# Side-chain preferences of a minibinder against Spt4

The surface of transcription elongation factor Spt4 covered by this 85-residue minibinder consisted of a largely hydrophobic β-strand, part of a second strand, a short stretch of helix and the surrounding loops, which carried several charged side chains.

Target sequence: MKQVYRACKKCKRITTEKNCAFHPEEKTTPDWLGFVIVAEPANSTIAAKAGIKEKGVYAIKVRQ

Starting binder sequence: QEEFEKRLEKFWELFDEAYKKGKKVVKMYDVEEPDEYGYYDVEPLLDDAETGEVLAQLSAYVSEDEYDDLMDESIDAFEEWLENQ

Predicted complex (target, then binder):
């Protein structure tokens, strides 16, 4: 059964939950496009530019 | 498409190899807005995180169902990879 993936509106972290695990008060949205997998954000220029501080899966574009 | 899936499996092998060699890598799935037919133009990229050098790149034109499958498979592969680190 396919899961519905959502993105945190604040940090863009991908989750199946309606609230962000890192920002419990923040809602997630299914309206996102593209994703990036970051294995080691420390010393990563791309992760730094994206504001990604933790390893994980993140949406590239999150709408409203 | 079987050819795209085969290339994607190779892509994960390259990701793991780069990481084991101490490279800081980012795997991106850059996606354009769906077109008038509802299809997605997906461009998976493997970048050296420090230099921005593109280590590998693919391109595919996929349906929404195929995109959803790609997402599921990519997350599952990443989680399995994490368990083996």
């Amino acid at each position: 059964m396919k899961q519905v993936y959502r993105a945190c509106k604040k940090c863009k972290r991908i989750t199946t939950e309606k609230n962000c695990a890192f920002h419990p008060e923040e809602k997630t949205t299914p309206d996102w496009l593209g994703f990036v997998i970051v294995a080691e954000p420390a010393n990563s220029t791309i992760a730094a530019k994206a504001g990604i501080k933790e390893k994980g899966v993140y949406a590239i574009k999150v709408r409203q | 498409q079987e050819e795209f899936e085969k290339r994607l499996e190779k892509f994960w092998e390259l990701f793991d190899e780069a990481y084991k060699k101490g490279k800081k890598v980012v795997k991106m799935y850059d996606v354009e807005e769906p077109d008038e037919y509802g299809y997605y133009d997906v461009e998976p990229l493997l970048d050296d995180a420090e230099t921005g050098e593109v280590l590998a790149q693919l391109s595919a034109y996929v349906s929404e169902d195929e995109y959803d499958d790609l997402m599921d498979e990519s997350i599952d592969a990443f989680e399995e990879w994490l368990e083996n680190q």

All structures and outcomes described here were model predictions, not experimental measurements. Each variant was made from, and compared with, the best design up to that point, termed the baseline. Mutations always refer to the binder, and target residues are identified as such. The first baseline was the starting design, which could not be placed reliably on Spt4.

## The binder's first strand and its helices

Versus the baseline, the Y29E variant, mutated in strand 1, was predicted to be the weaker binder. The mutation exchanged a large aromatic side chain for a smaller, negatively charged one. Neither design had a dependable binding mode, so no particular contact could explain the decline.

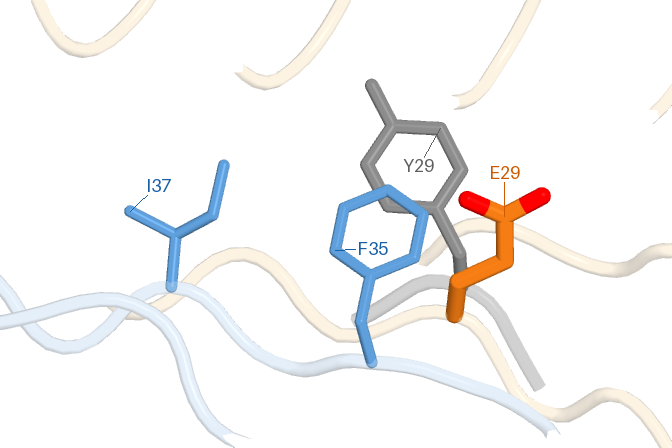
Y29E beside target F35 and I37, with the old side chain in gray, the new one in orange and target residues in blue. Dashes in these pictures mark polar contacts in a single prediction; the text goes by what most predictions agree on, which may be fewer bonds.

With Y19I in helix 1 and Y67M in helix 2, the target was predicted to be engaged less well than by the baseline. Both mutations removed an aromatic ring and a hydroxyl group. The binder's placement remained uncertain, and their effects could not be separated.

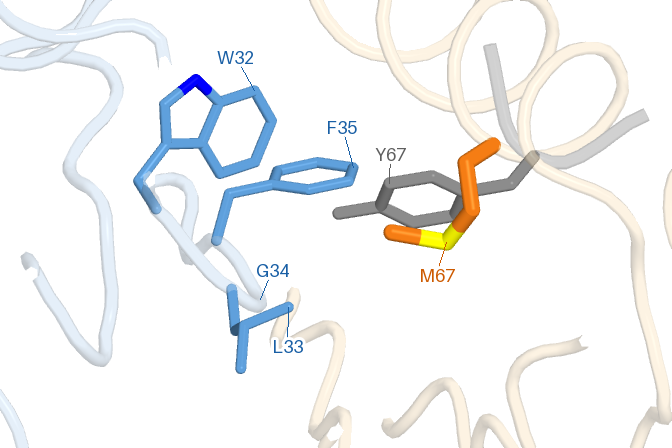
Y67M beside target W32, L33, G34 and F35.

Computed assessment of Y67N alone placed it below the baseline. Asparagine is much smaller and more polar than tyrosine, so the ring may have been useful, either within the binder or against Spt4. No reliable complex was available to decide between these possibilities.

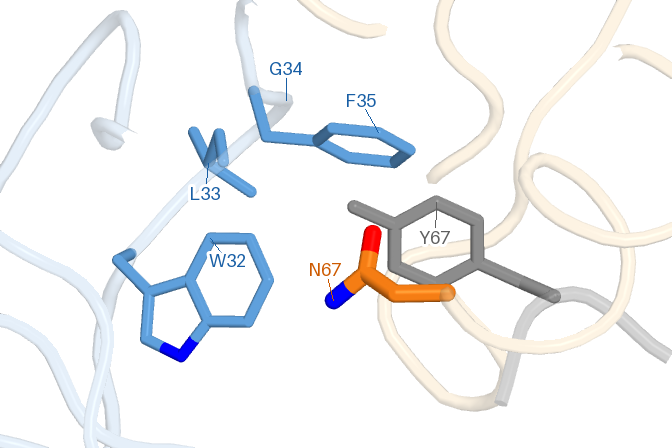
Y67N with target residues W32 to F35.

The Y29M variant was predicted to bind about as well as the baseline, and the starting design was retained. The variant did, however, adopt a defined position, in which binder M29 lay against target F35 and formed a main-chain hydrogen bond with it. A flexible, nonpolar side chain thus appeared compatible with the target strand, although it brought no advantage in this background.

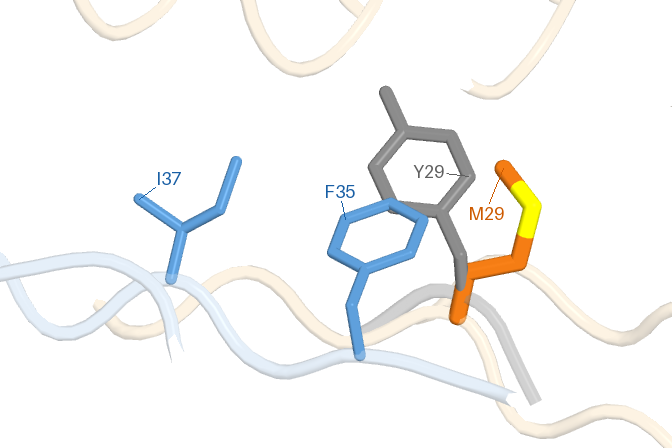
Y29M near target F35 and I37.

With F15I in helix 1 and K27L in strand 1, predicted engagement of the target was far better, and this variant became the baseline. Where the starting design had lacked a settled position, binder I15 and L27 now both rested on target I37. The backbone of L27 also hydrogen-bonded to that of target I37, while binder Y29 paired similarly with target F35, joining the two proteins strand to strand. Replacing a charged lysine with leucine probably suited this nonpolar surface, and isoleucine may have fitted more easily than phenylalanine, but the gain could be assigned only to the pair.

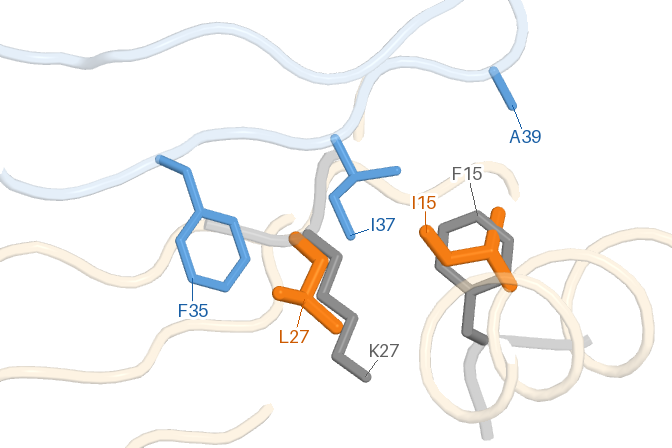
K27L and F15I with target F35, I37 and A39.

## The hydrophobic patch and its surroundings

Modelling of I15M in helix 1 together with E50Y in a loop placed the variant far below the baseline. Beforehand, binder I15 had contacted target I37, and binder E50 had shared a backbone-mediated hydrogen bond with target T45. Afterwards, the complex could no longer be predicted with confidence. Losing the branched shape of isoleucine or introducing a bulky ring into the loop could each have contributed.

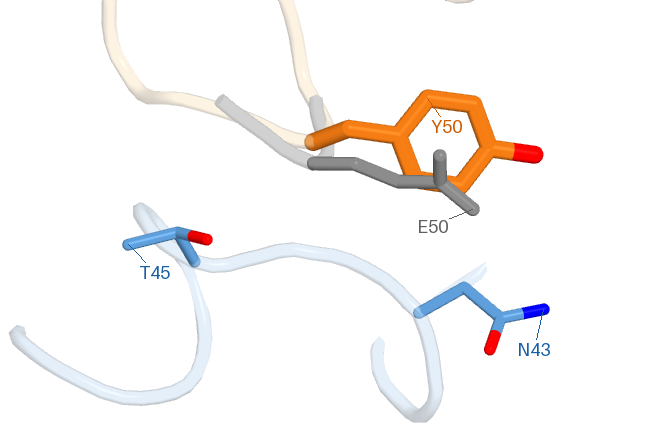
E50Y near target N43 and T45.

Versus the baseline, the A60G variant in strand 4 was expected to be an equally good binder, and it was not carried forward. Neither alanine nor glycine made a persistent contact with Spt4. Elsewhere, binder D30 lost its contact with target I60, apparently at little cost.

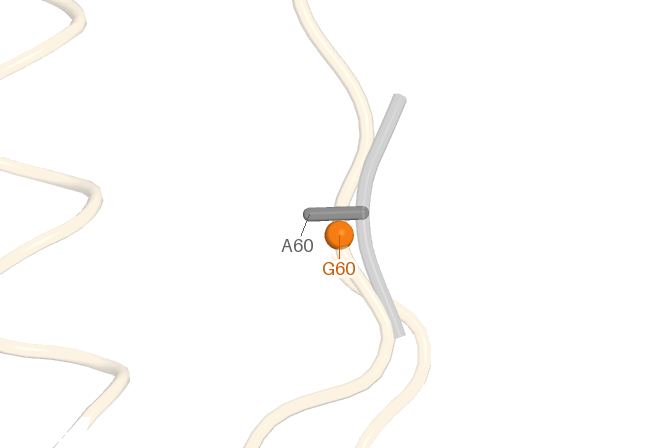
A60G, with no target residue close enough to be drawn.

With W12L in helix 1, the target was predicted to be engaged worse than by the baseline. The tryptophan had spanned target I37, V38 and A39 on one segment and K55, G56 and V57 on another, whereas leucine only grazed target I37. Binder F4, Y19 and D30 also lost their respective contacts with target W32, A39 and I60. Hydrophobicity alone therefore seemed insufficient at a site that the broad indole ring could cover.

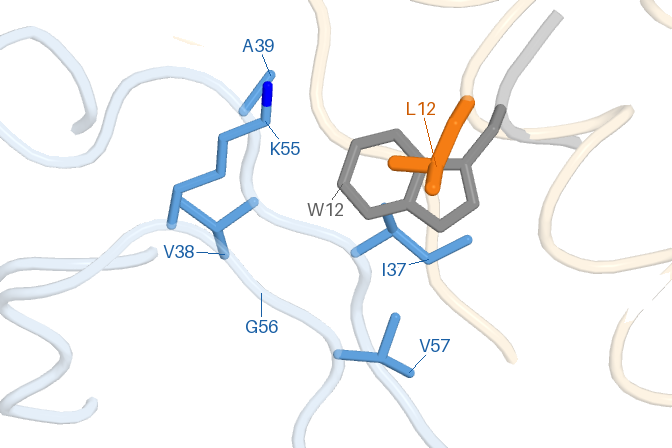
W12L with target I37 to A39 and K55 to V57.

Computed assessment of Y29K placed it far below the baseline. Tyrosine had both packed against target F35 and paired with its backbone, but the lysine variant had no reliable placement. Together with Y29E, this suggested that a charge of either sign was poorly tolerated beside the target's phenyl ring.

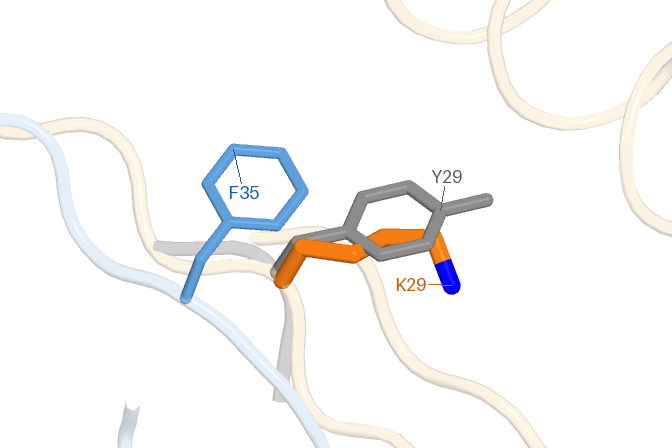
Y29K next to target F35.

The L27F variant was predicted to bind about as well as the baseline, so leucine was kept. Phenylalanine preserved the packing and main-chain hydrogen bond with target I37 and also reached target F35, while a hydrogen bond between binder E5 and target Y5 disappeared. The position appeared to accept either an aliphatic or an aromatic group, with no net reward for the larger one.

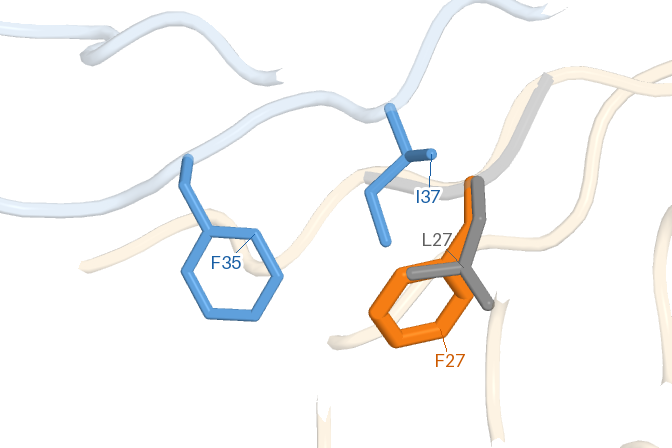
L27F alongside target F35 and I37.

With E50L in the loop and M71L in helix 2, modelled engagement roughly matched the baseline, and neither mutation was retained. Binder L50 kept the hydrogen bond to target T45, as expected of an interaction made through the backbone, and binder L71 touched target F35 as methionine had. Binder K24 gained a salt bridge with target E40, while binder A49 lost a backbone hydrogen bond to target S44. The glutamate's charge seemed dispensable, at least in this combination.

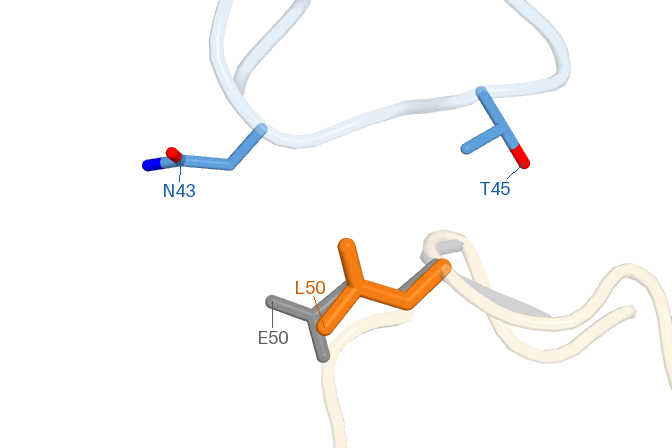
E50L near target N43 and T45.

Modelling of W12M in helix 1 with V26M in strand 1 put the variant far below the baseline. Of the broad patch covered by tryptophan, binder M12 reached only target I37, whereas binder M26 maintained valine's contact with target I46. Binder L27 no longer packed against target I37, and binder A49 lost a backbone hydrogen bond to target T45. New contacts from binder F4 and Y67 to target M1 did not compensate. The resemblance to W12L pointed to the missing indole as a likely cause, although V26M may have contributed.

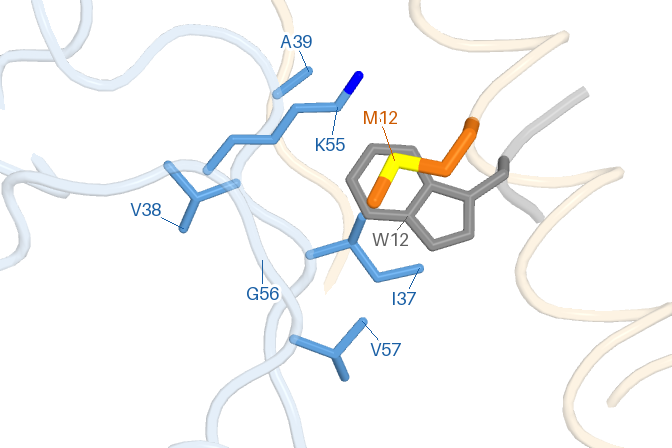
W12M with target I37 to A39 and K55 to V57.

## Loops at the rim of the interface

Versus the baseline, the E2D variant was predicted to be the stronger binder, and it became the new baseline, carrying F15I and K27L with it. The mutation shortened an acidic side chain near the N terminus by a methylene group. Neither residue contacted Spt4 consistently in this comparison, and the variant lost both the packing of binder F4 against target W32 and the hydrogen bond from binder E5 to target Y5. The contacts did not explain the improvement.

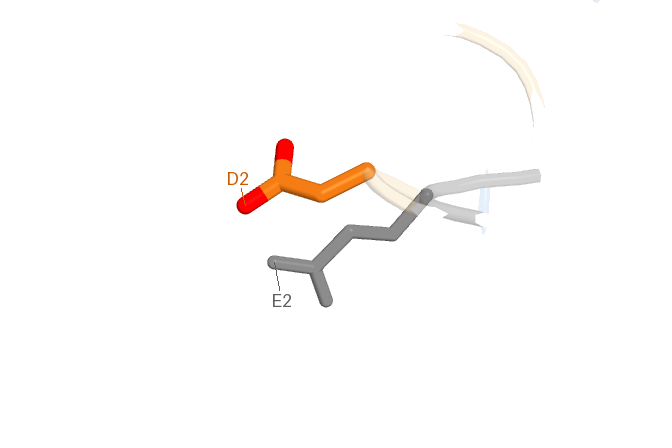
E2D, with no target residue near enough to be shown.

With the loop mutation A49S in place, the target was predicted to be engaged about as well as by the baseline, and alanine was kept. Alanine had rested against target S44, whereas serine hydrogen-bonded to it through both backbone and side chain. The main-chain bond with target T45 persisted. A hydroxyl group gives up bonds to water when it bonds to a partner, which may explain the lack of a net gain.

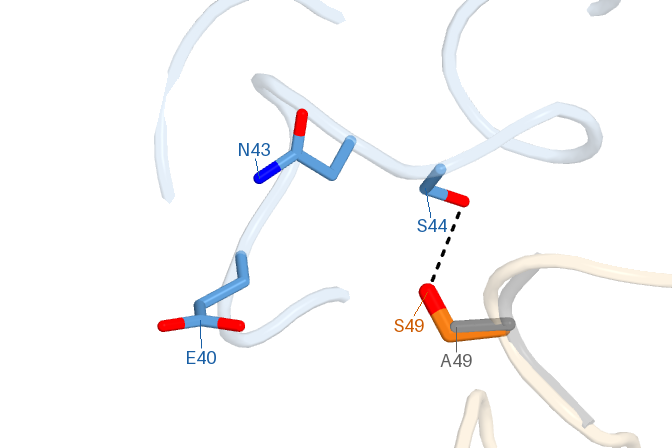
A49S with target E40, N43 and S44.

## Side chains along the target strand

Computed assessment of L27R placed it far below the baseline. Leucine had provided packing and backbone pairing at target I37, but with arginine no trustworthy binding mode remained. The starting design, with lysine here, had also lacked one, while leucine and phenylalanine were both accommodated. This pattern suggested that burying a positive charge against the hydrophobic strand was costly.

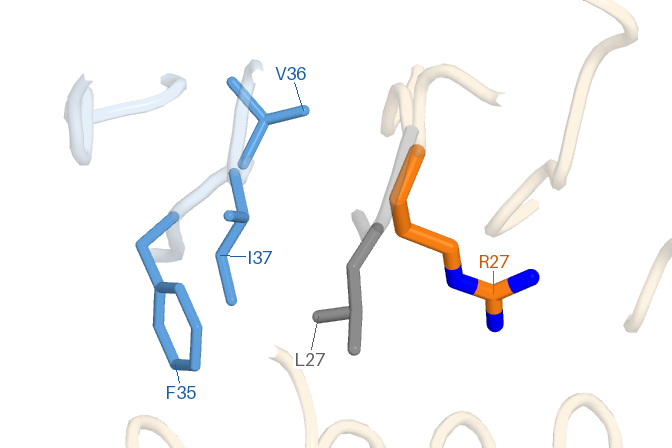
L27R beside target F35, V36 and I37.

The F11Y variant in helix 1 was expected to bind about as well as the baseline and was not adopted. Both rings lay against target F35 and I37. The shared aromatic surface probably mattered more than the added hydroxyl, which formed no hydrogen bond to Spt4.

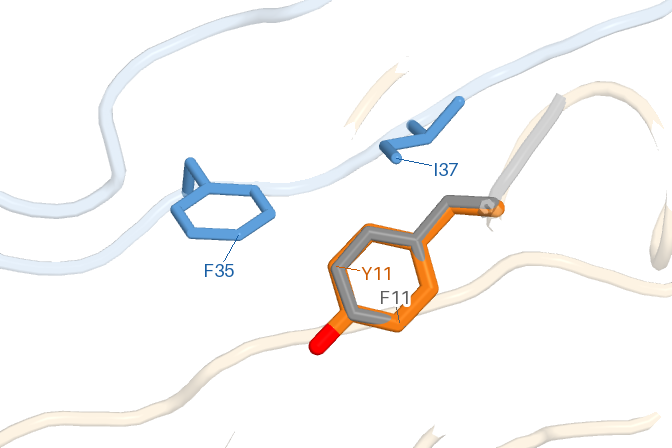
F11Y with target F35 and I37.

With Y29M introduced into the baseline carrying E2D, F15I and K27L, predicted engagement improved, and the mutation was kept. Methionine, like tyrosine, packed against target F35 and hydrogen-bonded to its backbone, so the contacts alone did not account for the gain. The same mutation had been neutral in the starting design. Its flexible side chain may have offered a closer fit that mattered only once the neighbouring positions suited the target.

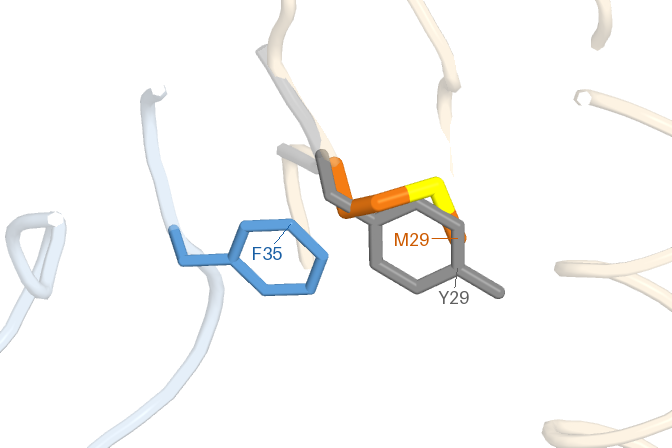
Y29M next to target F35.

## The interface as a whole

The best design in the series carried E2D, F15I, K27L and Y29M. It ranked far above the starting design, and its interface was predicted with confidence.

Final binder sequence: QDEFEKRLEKFWELIDEAYKKGKKVVLMMDVEEPDEYGYYDVEPLLDDAETGEVLAQLSAYVSEDEYDDLMDESIDAFEEWLENQ

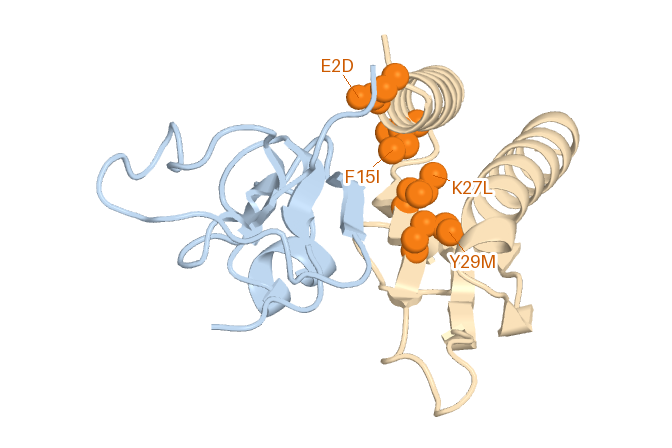
The whole final complex, with Spt4 in pale blue, the binder in pale orange and the side chains that differ from the start as orange spheres.

The predictions favored a binder that paired with the Spt4 strand and covered its side chains with nonpolar groups. Binder positions 27 and 29 supplied the backbone hydrogen bonds to target I37 and F35, respectively, with leucine or phenylalanine suiting 27 and methionine ultimately preferred at 29. Helix 1 completed the cover with tryptophan at 12, either phenylalanine or tyrosine at 11, and isoleucine at 15, although position 15 was never varied alone. Binder F4, L8 and M71 also surrounded target F35, and binder M28 contacted target V36 and I60.

The rim was more polar. Binder positions 49 and 50 met target S44 and T45 mainly through backbone hydrogen bonds and tolerated some side-chain changes. Aspartate was favored at binder position 2 and, in the final model, touched target Q3 and hydrogen-bonded to target Y5. Binder E32 and E33 formed salt bridges with target K61 and R63, though their importance was untested. Above all, the predictions favored keeping the broad tryptophan ring at binder position 12 and avoiding charged side chains at 27 and 29.